The starting design is a helical minibinder of 80 residues that lays its second and fourth helices against a largely nonpolar face of its target, a SnoaL-like domain-containing protein from Actinomycetes. All structures and binding effects described here are predictions, and nothing has been measured.

The target sequence, which may be a single domain of that protein, is: MDAVMETVAPHAELVSPIVGRMVVRGKPDLRILLAAVYGGLNHVEWTEEIGDGTRRVILGEARIFGVPLNDAMVLDLTADGQIERIRPHLRPWLALTLLFVRLMPMIARHPGVLRRAMRTG

The starting binder sequence is: ESLYERYLRRLREDPRGSYASEFALEAIAFALNGGDRREKRRLLRLFRLSRRRAAAEGDPLLVLALRQAERAFRHYAFHQ

Folding the sequences together gives this model.
Amino acid sequence: MDAVMETVAPHAELVSPIVGRMVVRGKPDLRILLAAVYGGLNHVEWTEEIGDGTRRVILGEARIFGVPLNDAMVLDLTADGQIERIRPHLRPWLALTLLFVRLMPMIARHPGVLRRAMRTG
Amino acid sequence: ESLYERYLRRLREDPRGSYASEFALEAIAFALNGGDRREKRRLLRLFRLSRRRAAAEGDPLLVLALRQAERAFRHYAFHQ
């Protein structure tokens, strides 16, 4: 997790693959979210990187509760190569439902992450 | 369109429950952000309706997910 967070810009955003208007912002909240997500994934494998310049699509595979999960993750990079926006795109439907179940303990321990992500206006 | 109206429409249009994870997260966030009490009561009823629909469709994983989400929602909506 620490190596990933070193590549993340201070005000980076992650757009929820479950609720598109829900956006997790900043390193503290992102650290909590990504730890919860990747703590529930097994056999994580990044299979392909597409694009150049400041926008990349990273294809990934994993398992969640034994169910295959696939990600086409769109990354936006700063000019100096730090990640400033993460937009995961996850399939299939069952895996997305299991991800939702996995997030419940994180929400219980860190409700502020979800509360801040859904702030409108 | 209120959150309740949006997801009631989606429930009616989608018998397979593909809306459910999105609904659950938005509802819990609404409660965490001090949302309107009347709307919270409407959303609670929608959790129950959604869970009954998932049970009728024979989807025990979705029933479990919605039950857990409803418990969290009730806690944040009504128990401070």

Binder helix 2 runs across a target loop bearing Ile18, Val19, Arg21 and Met22, and along a helical stretch of the target from Phe100 to Met118. Binder helix 4 lies against target Leu98, Phe100 and Pro111. Each design below carries one swap made on the running best, which at first is the starting design.

The first design carries Asn33Tyr. Binder Asn33, on helix 2, rests against target Arg115 and forms a hydrogen bond with its backbone. The design is inferior by the score, and the swap is dropped. No reliable pose is predicted, so the contacts of the tyrosine are unknown. A plausible inference is that a large ring cannot fit where the compact amide approaches the target's main chain.

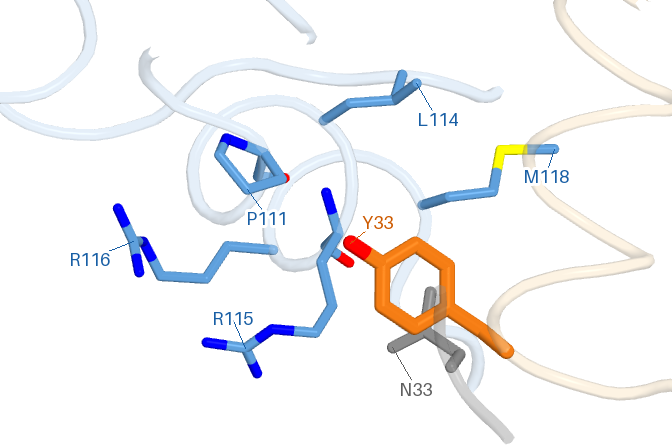
Asn33Tyr, laid onto the earlier design's pose near target Pro111, Leu114, Arg115, Arg116 and Met118, with the old side chain in gray, the new one in orange and the target's residues in blue. Throughout, dashed lines are the polar contacts of just the one model drawn; the text counts only contacts that most of the models share.

Leu25Ile changes a helix 2 residue that touches target Ile18, Val19, Met22 and Phe100. By the score, this design is about level with the starting design, which remains the running best. The isoleucine keeps those partners and adds target Met118. Elsewhere, binder Tyr76 gains hydrogen bonds to the target backbone, while binder Asn33 and Ala65 lose packing contacts. The site seems to accept either branched isomer, and the added contacts bring no net gain.

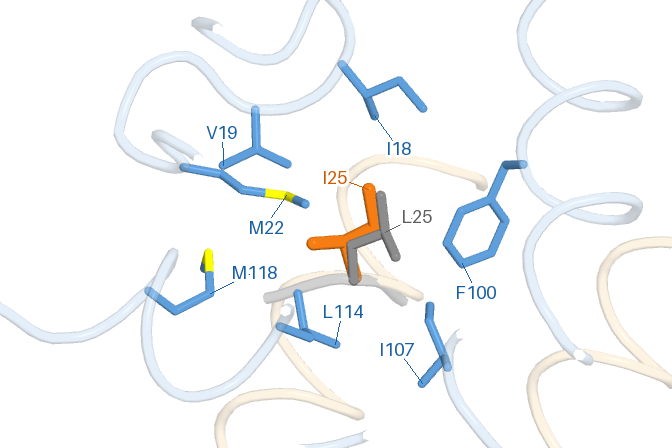
Leu25Ile beside target Ile18, Val19, Met22, Phe100, Ile107, Leu114 and Met118.

Glu26Lys reverses a charge on helix 2, where the glutamate lies against target Val19 and Met118 and forms a salt bridge with target Arg21. The result is inferior by the score and is set aside. The model cannot place this binder with confidence. Loss of the salt bridge is the likely cause, since a positively charged lysine cannot pair with the arginine.

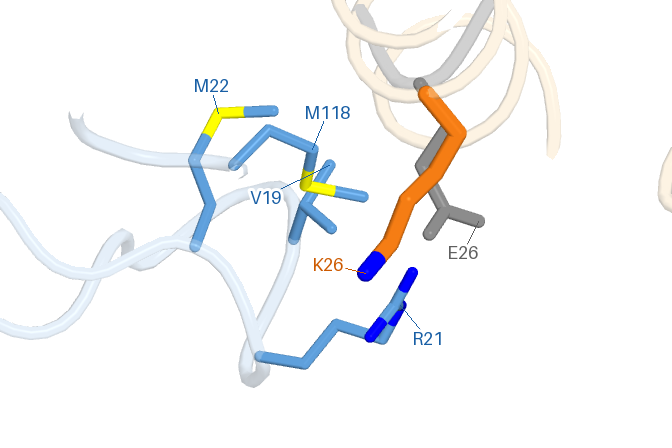
Leu25's neighbor on the binder changed by Glu26Lys, laid onto the earlier design's pose near target Val19, Arg21, Met22 and Met118.

On helix 4, Leu62Met replaces a leucine that only grazes target Trp93. The score shows essentially no change, so the leucine stays. The methionine settles against target Thr97 and binder Tyr76 gains a hydrogen bond to the backbone of target Ala108, but binder Ala69 loses touch with target Phe100. Position 62 may lie too near the rim for an exchange between similar nonpolar side chains to matter.

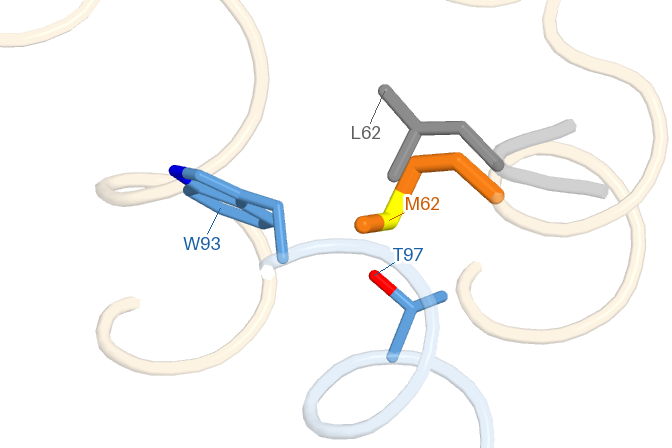
Leu62Met beside target Trp93 and Thr97.

The adjacent swap, Leu61Ile, alters a helix 4 residue whose partner is target Leu98. This design is superior by the score and becomes the running best. The isoleucine touches target Leu94 as well as Leu98, and farther along the helix binder Tyr76 forms a hydrogen bond with the backbone of target Ile107. Isoleucine branches at its beta carbon, closer to the main chain than leucine does, and that shape probably nests better between the two target leucines.

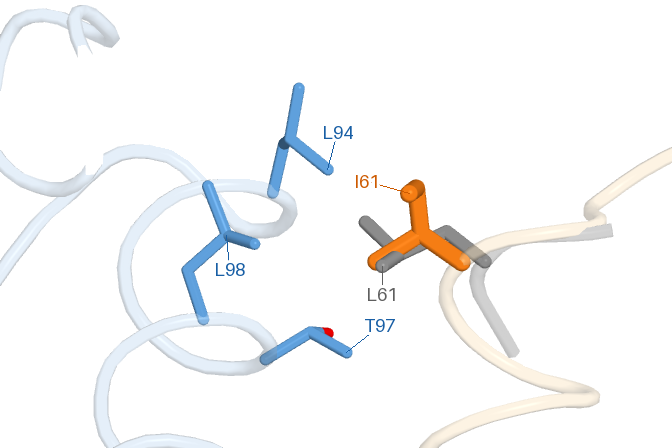
Leu61Ile beside target Leu94, Thr97 and Leu98.

With Ile61 in place, Ser21Leu changes a small polar residue on binder helix 2 that touches target Phe100. The design is far superior by the score, and the running best now carries Leu61Ile + Ser21Leu. The new leucine lies against target Trp93, Leu96 and Phe100. Around it, binder Asp59 gains a hydrogen bond to target Trp93, and binder Ile61 and Leu62 both reach target Thr97. Binder Ser18, Leu25 and Ala29 lose their contacts with target Trp93, Met22 and Leu114, respectively. The likely explanation is that serine leaves a nonpolar hollow underfilled, whereas leucine has the size and shape to occupy it and shield it from water.

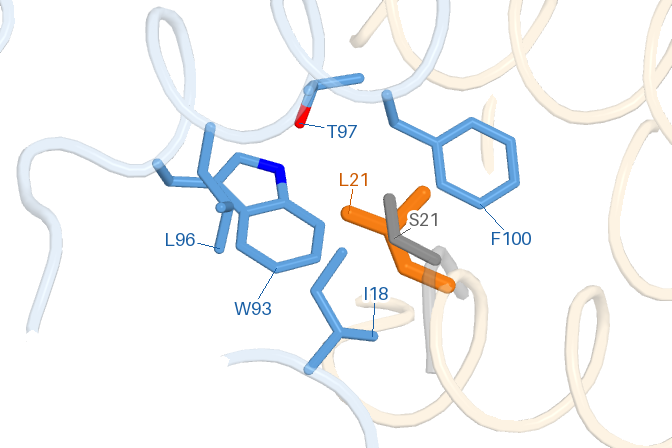
Ser21Leu beside target Ile18, Trp93, Leu96, Thr97 and Phe100.

Tyr76Ile acts near the end of helix 4. In the running best, the tyrosine leans on target Pro111 and forms a hydrogen bond with the backbone of target Ala108. By the score the design is far inferior, and it is discarded. The binder shifts on the target, and the isoleucine touches target Ala3 instead. Binder Leu21 also parts from target Leu96, and binder Glu26 no longer rests on target Val19. These distant losses suggest that the tyrosine, with its long reach and flat ring, helps hold the whole binder in register.

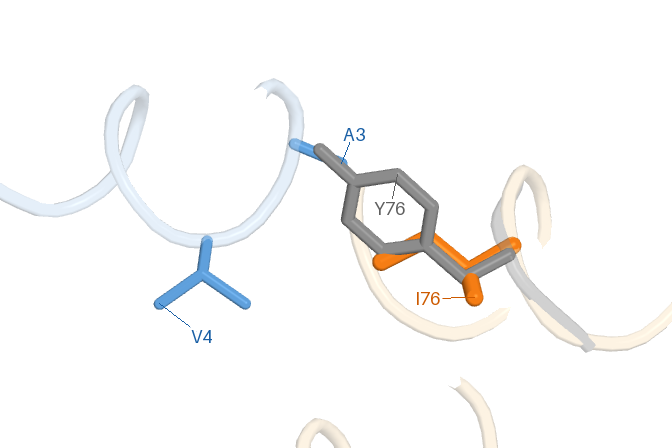
Tyr76Ile, with the old binder laid onto the new pose, near target Ala3 and Val4.

Ala29Ile enlarges a helix 2 side chain that touches target Met118. This design is far inferior to the running best by the score, so the alanine is retained. The prediction yields no dependable pose. Where a methyl group already meets the target there may be little spare room, and a bulky branched side chain would tend to push the helix away.

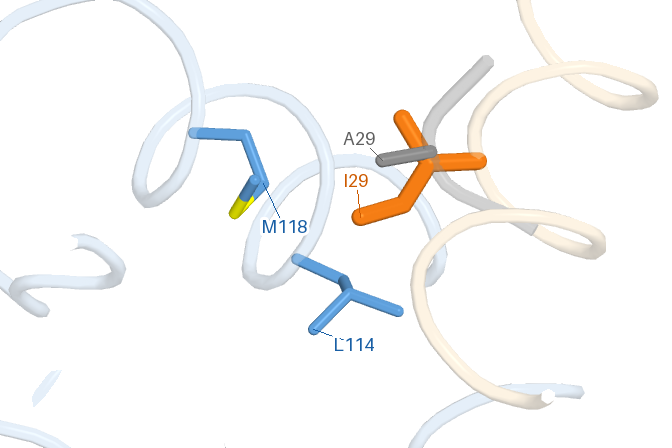
Ala29Ile with target Leu114 and Met118.

Glu26Arg returns to the binder glutamate that pairs with target Arg21 and packs against target Val19 and Met118. The score marks the design as inferior, and the running best is unchanged. The arginine keeps both nonpolar contacts, and binder Leu25 regains target Met22, but a positive charge now sits close to target Arg21. Because the packing survives, the cost most likely comes from exchanging a salt bridge for a pair of like charges.

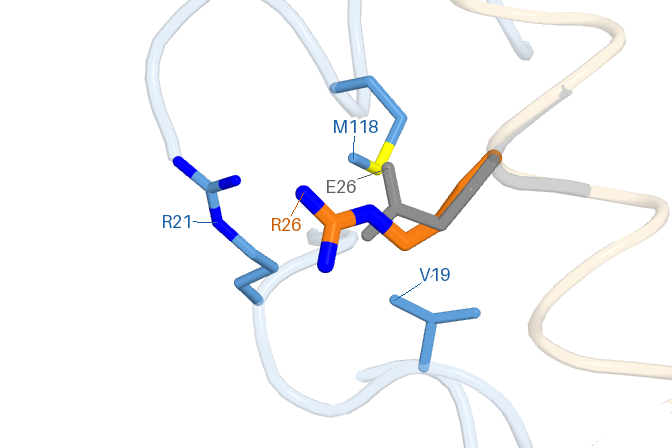
Glu26Arg beside target Val19, Arg21 and Met118.

Leu21Phe puts an aromatic ring where the binder leucine meets target Trp93, Leu96 and Phe100. The outcome is far inferior by the score, and Leu21 is kept. The phenylalanine touches the same residues and also target Thr97, yet binder Ile28, two turns along the helix, loses target Met104. The rigid ring may overfill the hollow and disturb the seating of helix 2. Taken with the serine result, this points to a site that prefers a nonpolar side chain of intermediate size.

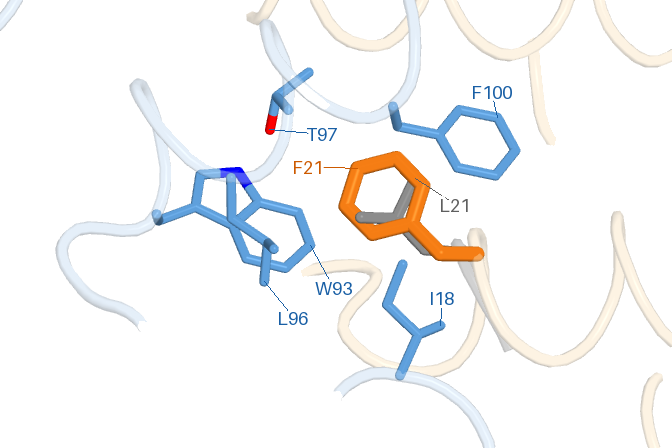
Leu21Phe beside target Ile18, Trp93, Leu96, Thr97 and Phe100.

Leu32Ile changes the helix 2 residue that sits among target Pro111, Leu114 and Arg115. It gives a design that is inferior by the score and is not carried forward. The isoleucine has the same partners, and binder Leu25 and Ala29 even recover target Met22 and Leu114, so the contacts do not explain the decline. Leucine's branching farther from the helix may simply fit this spot better.

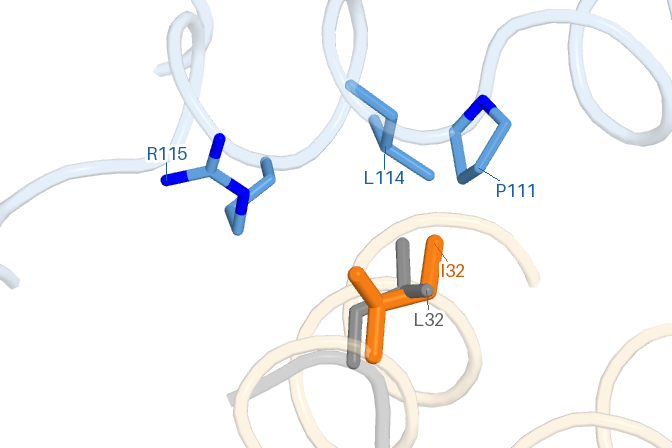
Leu32Ile beside target Pro111, Leu114 and Arg115.

At the same position, Leu32Asn substitutes an amide for the leucine that touches target Pro111, Leu114 and Arg115. By the score this design is far inferior, and the leucine again stays. No trustworthy placement emerges. Asparagine resembles leucine in outline but is polar, and it would probably give up water without finding good hydrogen-bond partners against the proline and leucine. The two swaps together suggest that shape matters here and nonpolar character matters more.

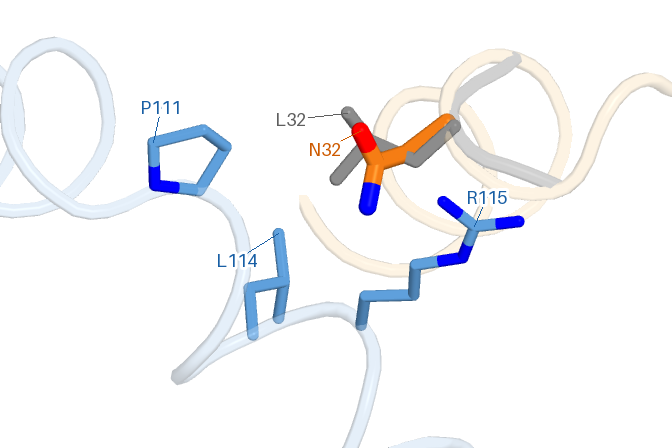
Leu32Asn, laid onto the earlier design's pose near target Pro111, Leu114 and Arg115.

Tyr76Thr places a short hydroxyl-bearing residue where the binder tyrosine contacts target Pro111 and bonds to the backbone of target Ala108. The design proves far inferior by the score and is dropped. Its pose is too uncertain to interpret. Threonine presumably holds its hydroxyl too close to the helix to reach the target backbone, and like isoleucine it has no ring to lay against the proline.

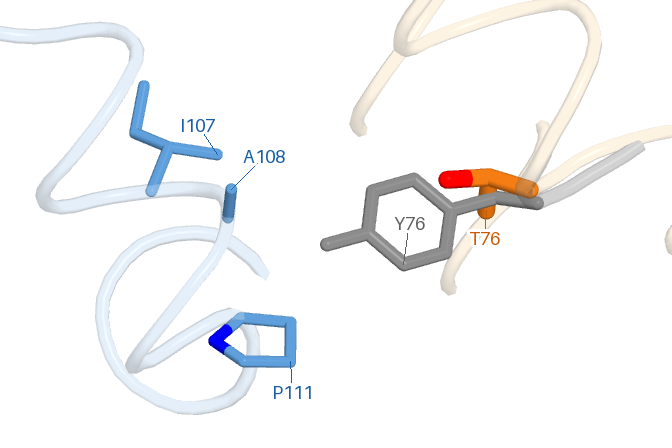
Tyr76Thr with target Ile107, Ala108 and Pro111.

Ile61Val trims one carbon from the binder residue that now touches target Leu94, Thr97 and Leu98. The score is about the same as for the running best, which keeps its isoleucine. Valine preserves those contacts, and binder Leu21 additionally reaches target Thr97. Since valine and isoleucine share a beta branch, the result supports the inference that branching counts for more than length at this position.

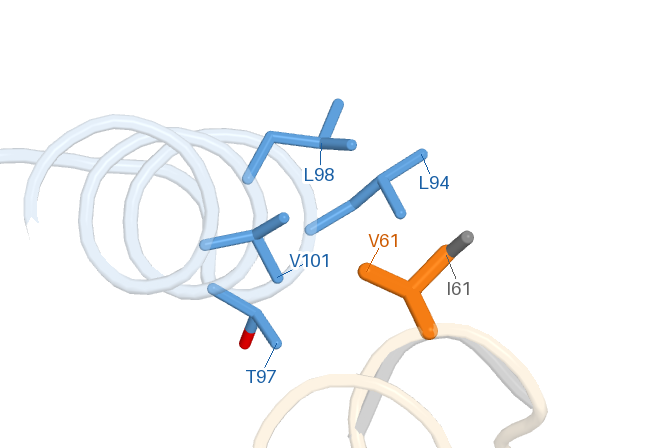
Ile61Val beside target Leu94, Thr97, Leu98 and Val101.

Glu26Met puts an uncharged side chain in place of the binder glutamate that lies on target Val19 and Met118 and pairs with target Arg21. This design is far inferior by the score, so Glu26 remains. The complex is not predicted with any confidence. Methionine introduces no repulsion and still fares poorly, which suggests that the missing salt bridge is the problem it shares with lysine and arginine. Why the neutral residue costs so much is not clear from the contacts.

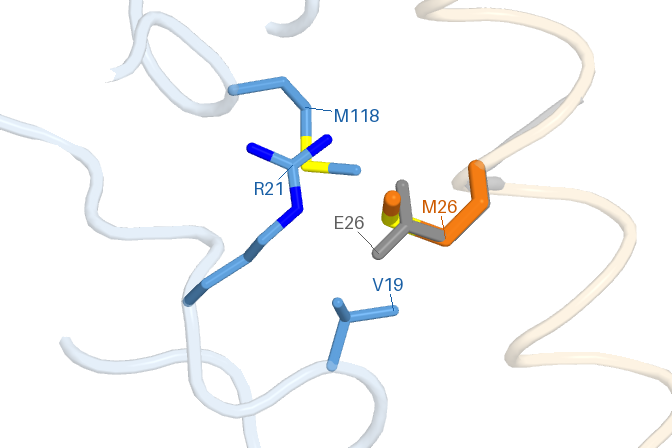
Glu26Met, laid onto the earlier design's pose near target Val19, Arg21 and Met118.

Leu25Met changes the binder leucine that, in the running best, touches target Ile18, Val19 and Phe100. By the score the design is inferior, and the swap is not kept. The methionine holds on to target Val19 and Phe100 but trades Ile18 for Ile107, while binder Leu21 picks up target Thr97. Both leucine and isoleucine reach Ile18, so a branched side chain probably covers this part of the loop better than a slender, flexible one.

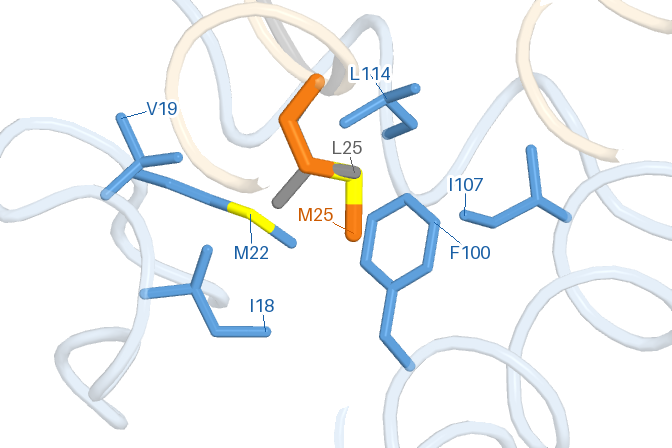
Leu25Met beside target Ile18, Val19, Met22, Phe100, Ile107 and Leu114.

The best design overall carries Ser21Leu + Leu61Ile. It is far superior to the starting design by the score, and its interface is predicted with confidence.

Its sequence is: ESLYERYLRRLREDPRGSYALEFALEAIAFALNGGDRREKRRLLRLFRLSRRRAAAEGDPILVLALRQAERAFRHYAFHQ

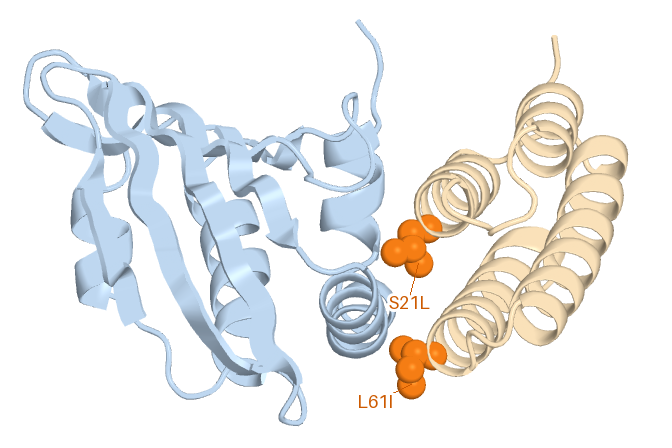
The whole final complex, with the target in pale blue, the binder in pale orange and the side chains that differ from the start as orange spheres.

For this target, the predictions favor two helices that present closely fitted nonpolar side chains, supported by a few polar contacts. On binder helix 2, they favor leucine at position 21 against target Trp93, Leu96 and Phe100, leucine or isoleucine at 25 against the target loop, a small alanine at 29, and leucine at 32 among target Pro111, Leu114 and Arg115. On helix 4, they favor a beta-branched isoleucine or valine at 61 against target Leu94, Thr97 and Leu98, while position 62 tolerates leucine or methionine. The favored polar contacts come from binder Glu26, paired with target Arg21, and binder Tyr76, which combines a backbone hydrogen bond with packing on target Pro111.

The predictions argue against serine or phenylalanine at binder position 21, methionine at 25, removal of the negative charge at 26, added bulk at 29 or 33, a polar or beta-branched residue at 32, and a short side chain at 76. Several swaps add contacts without improving predicted binding, so the better guide is whether a side chain matches its site in size, branching and charge.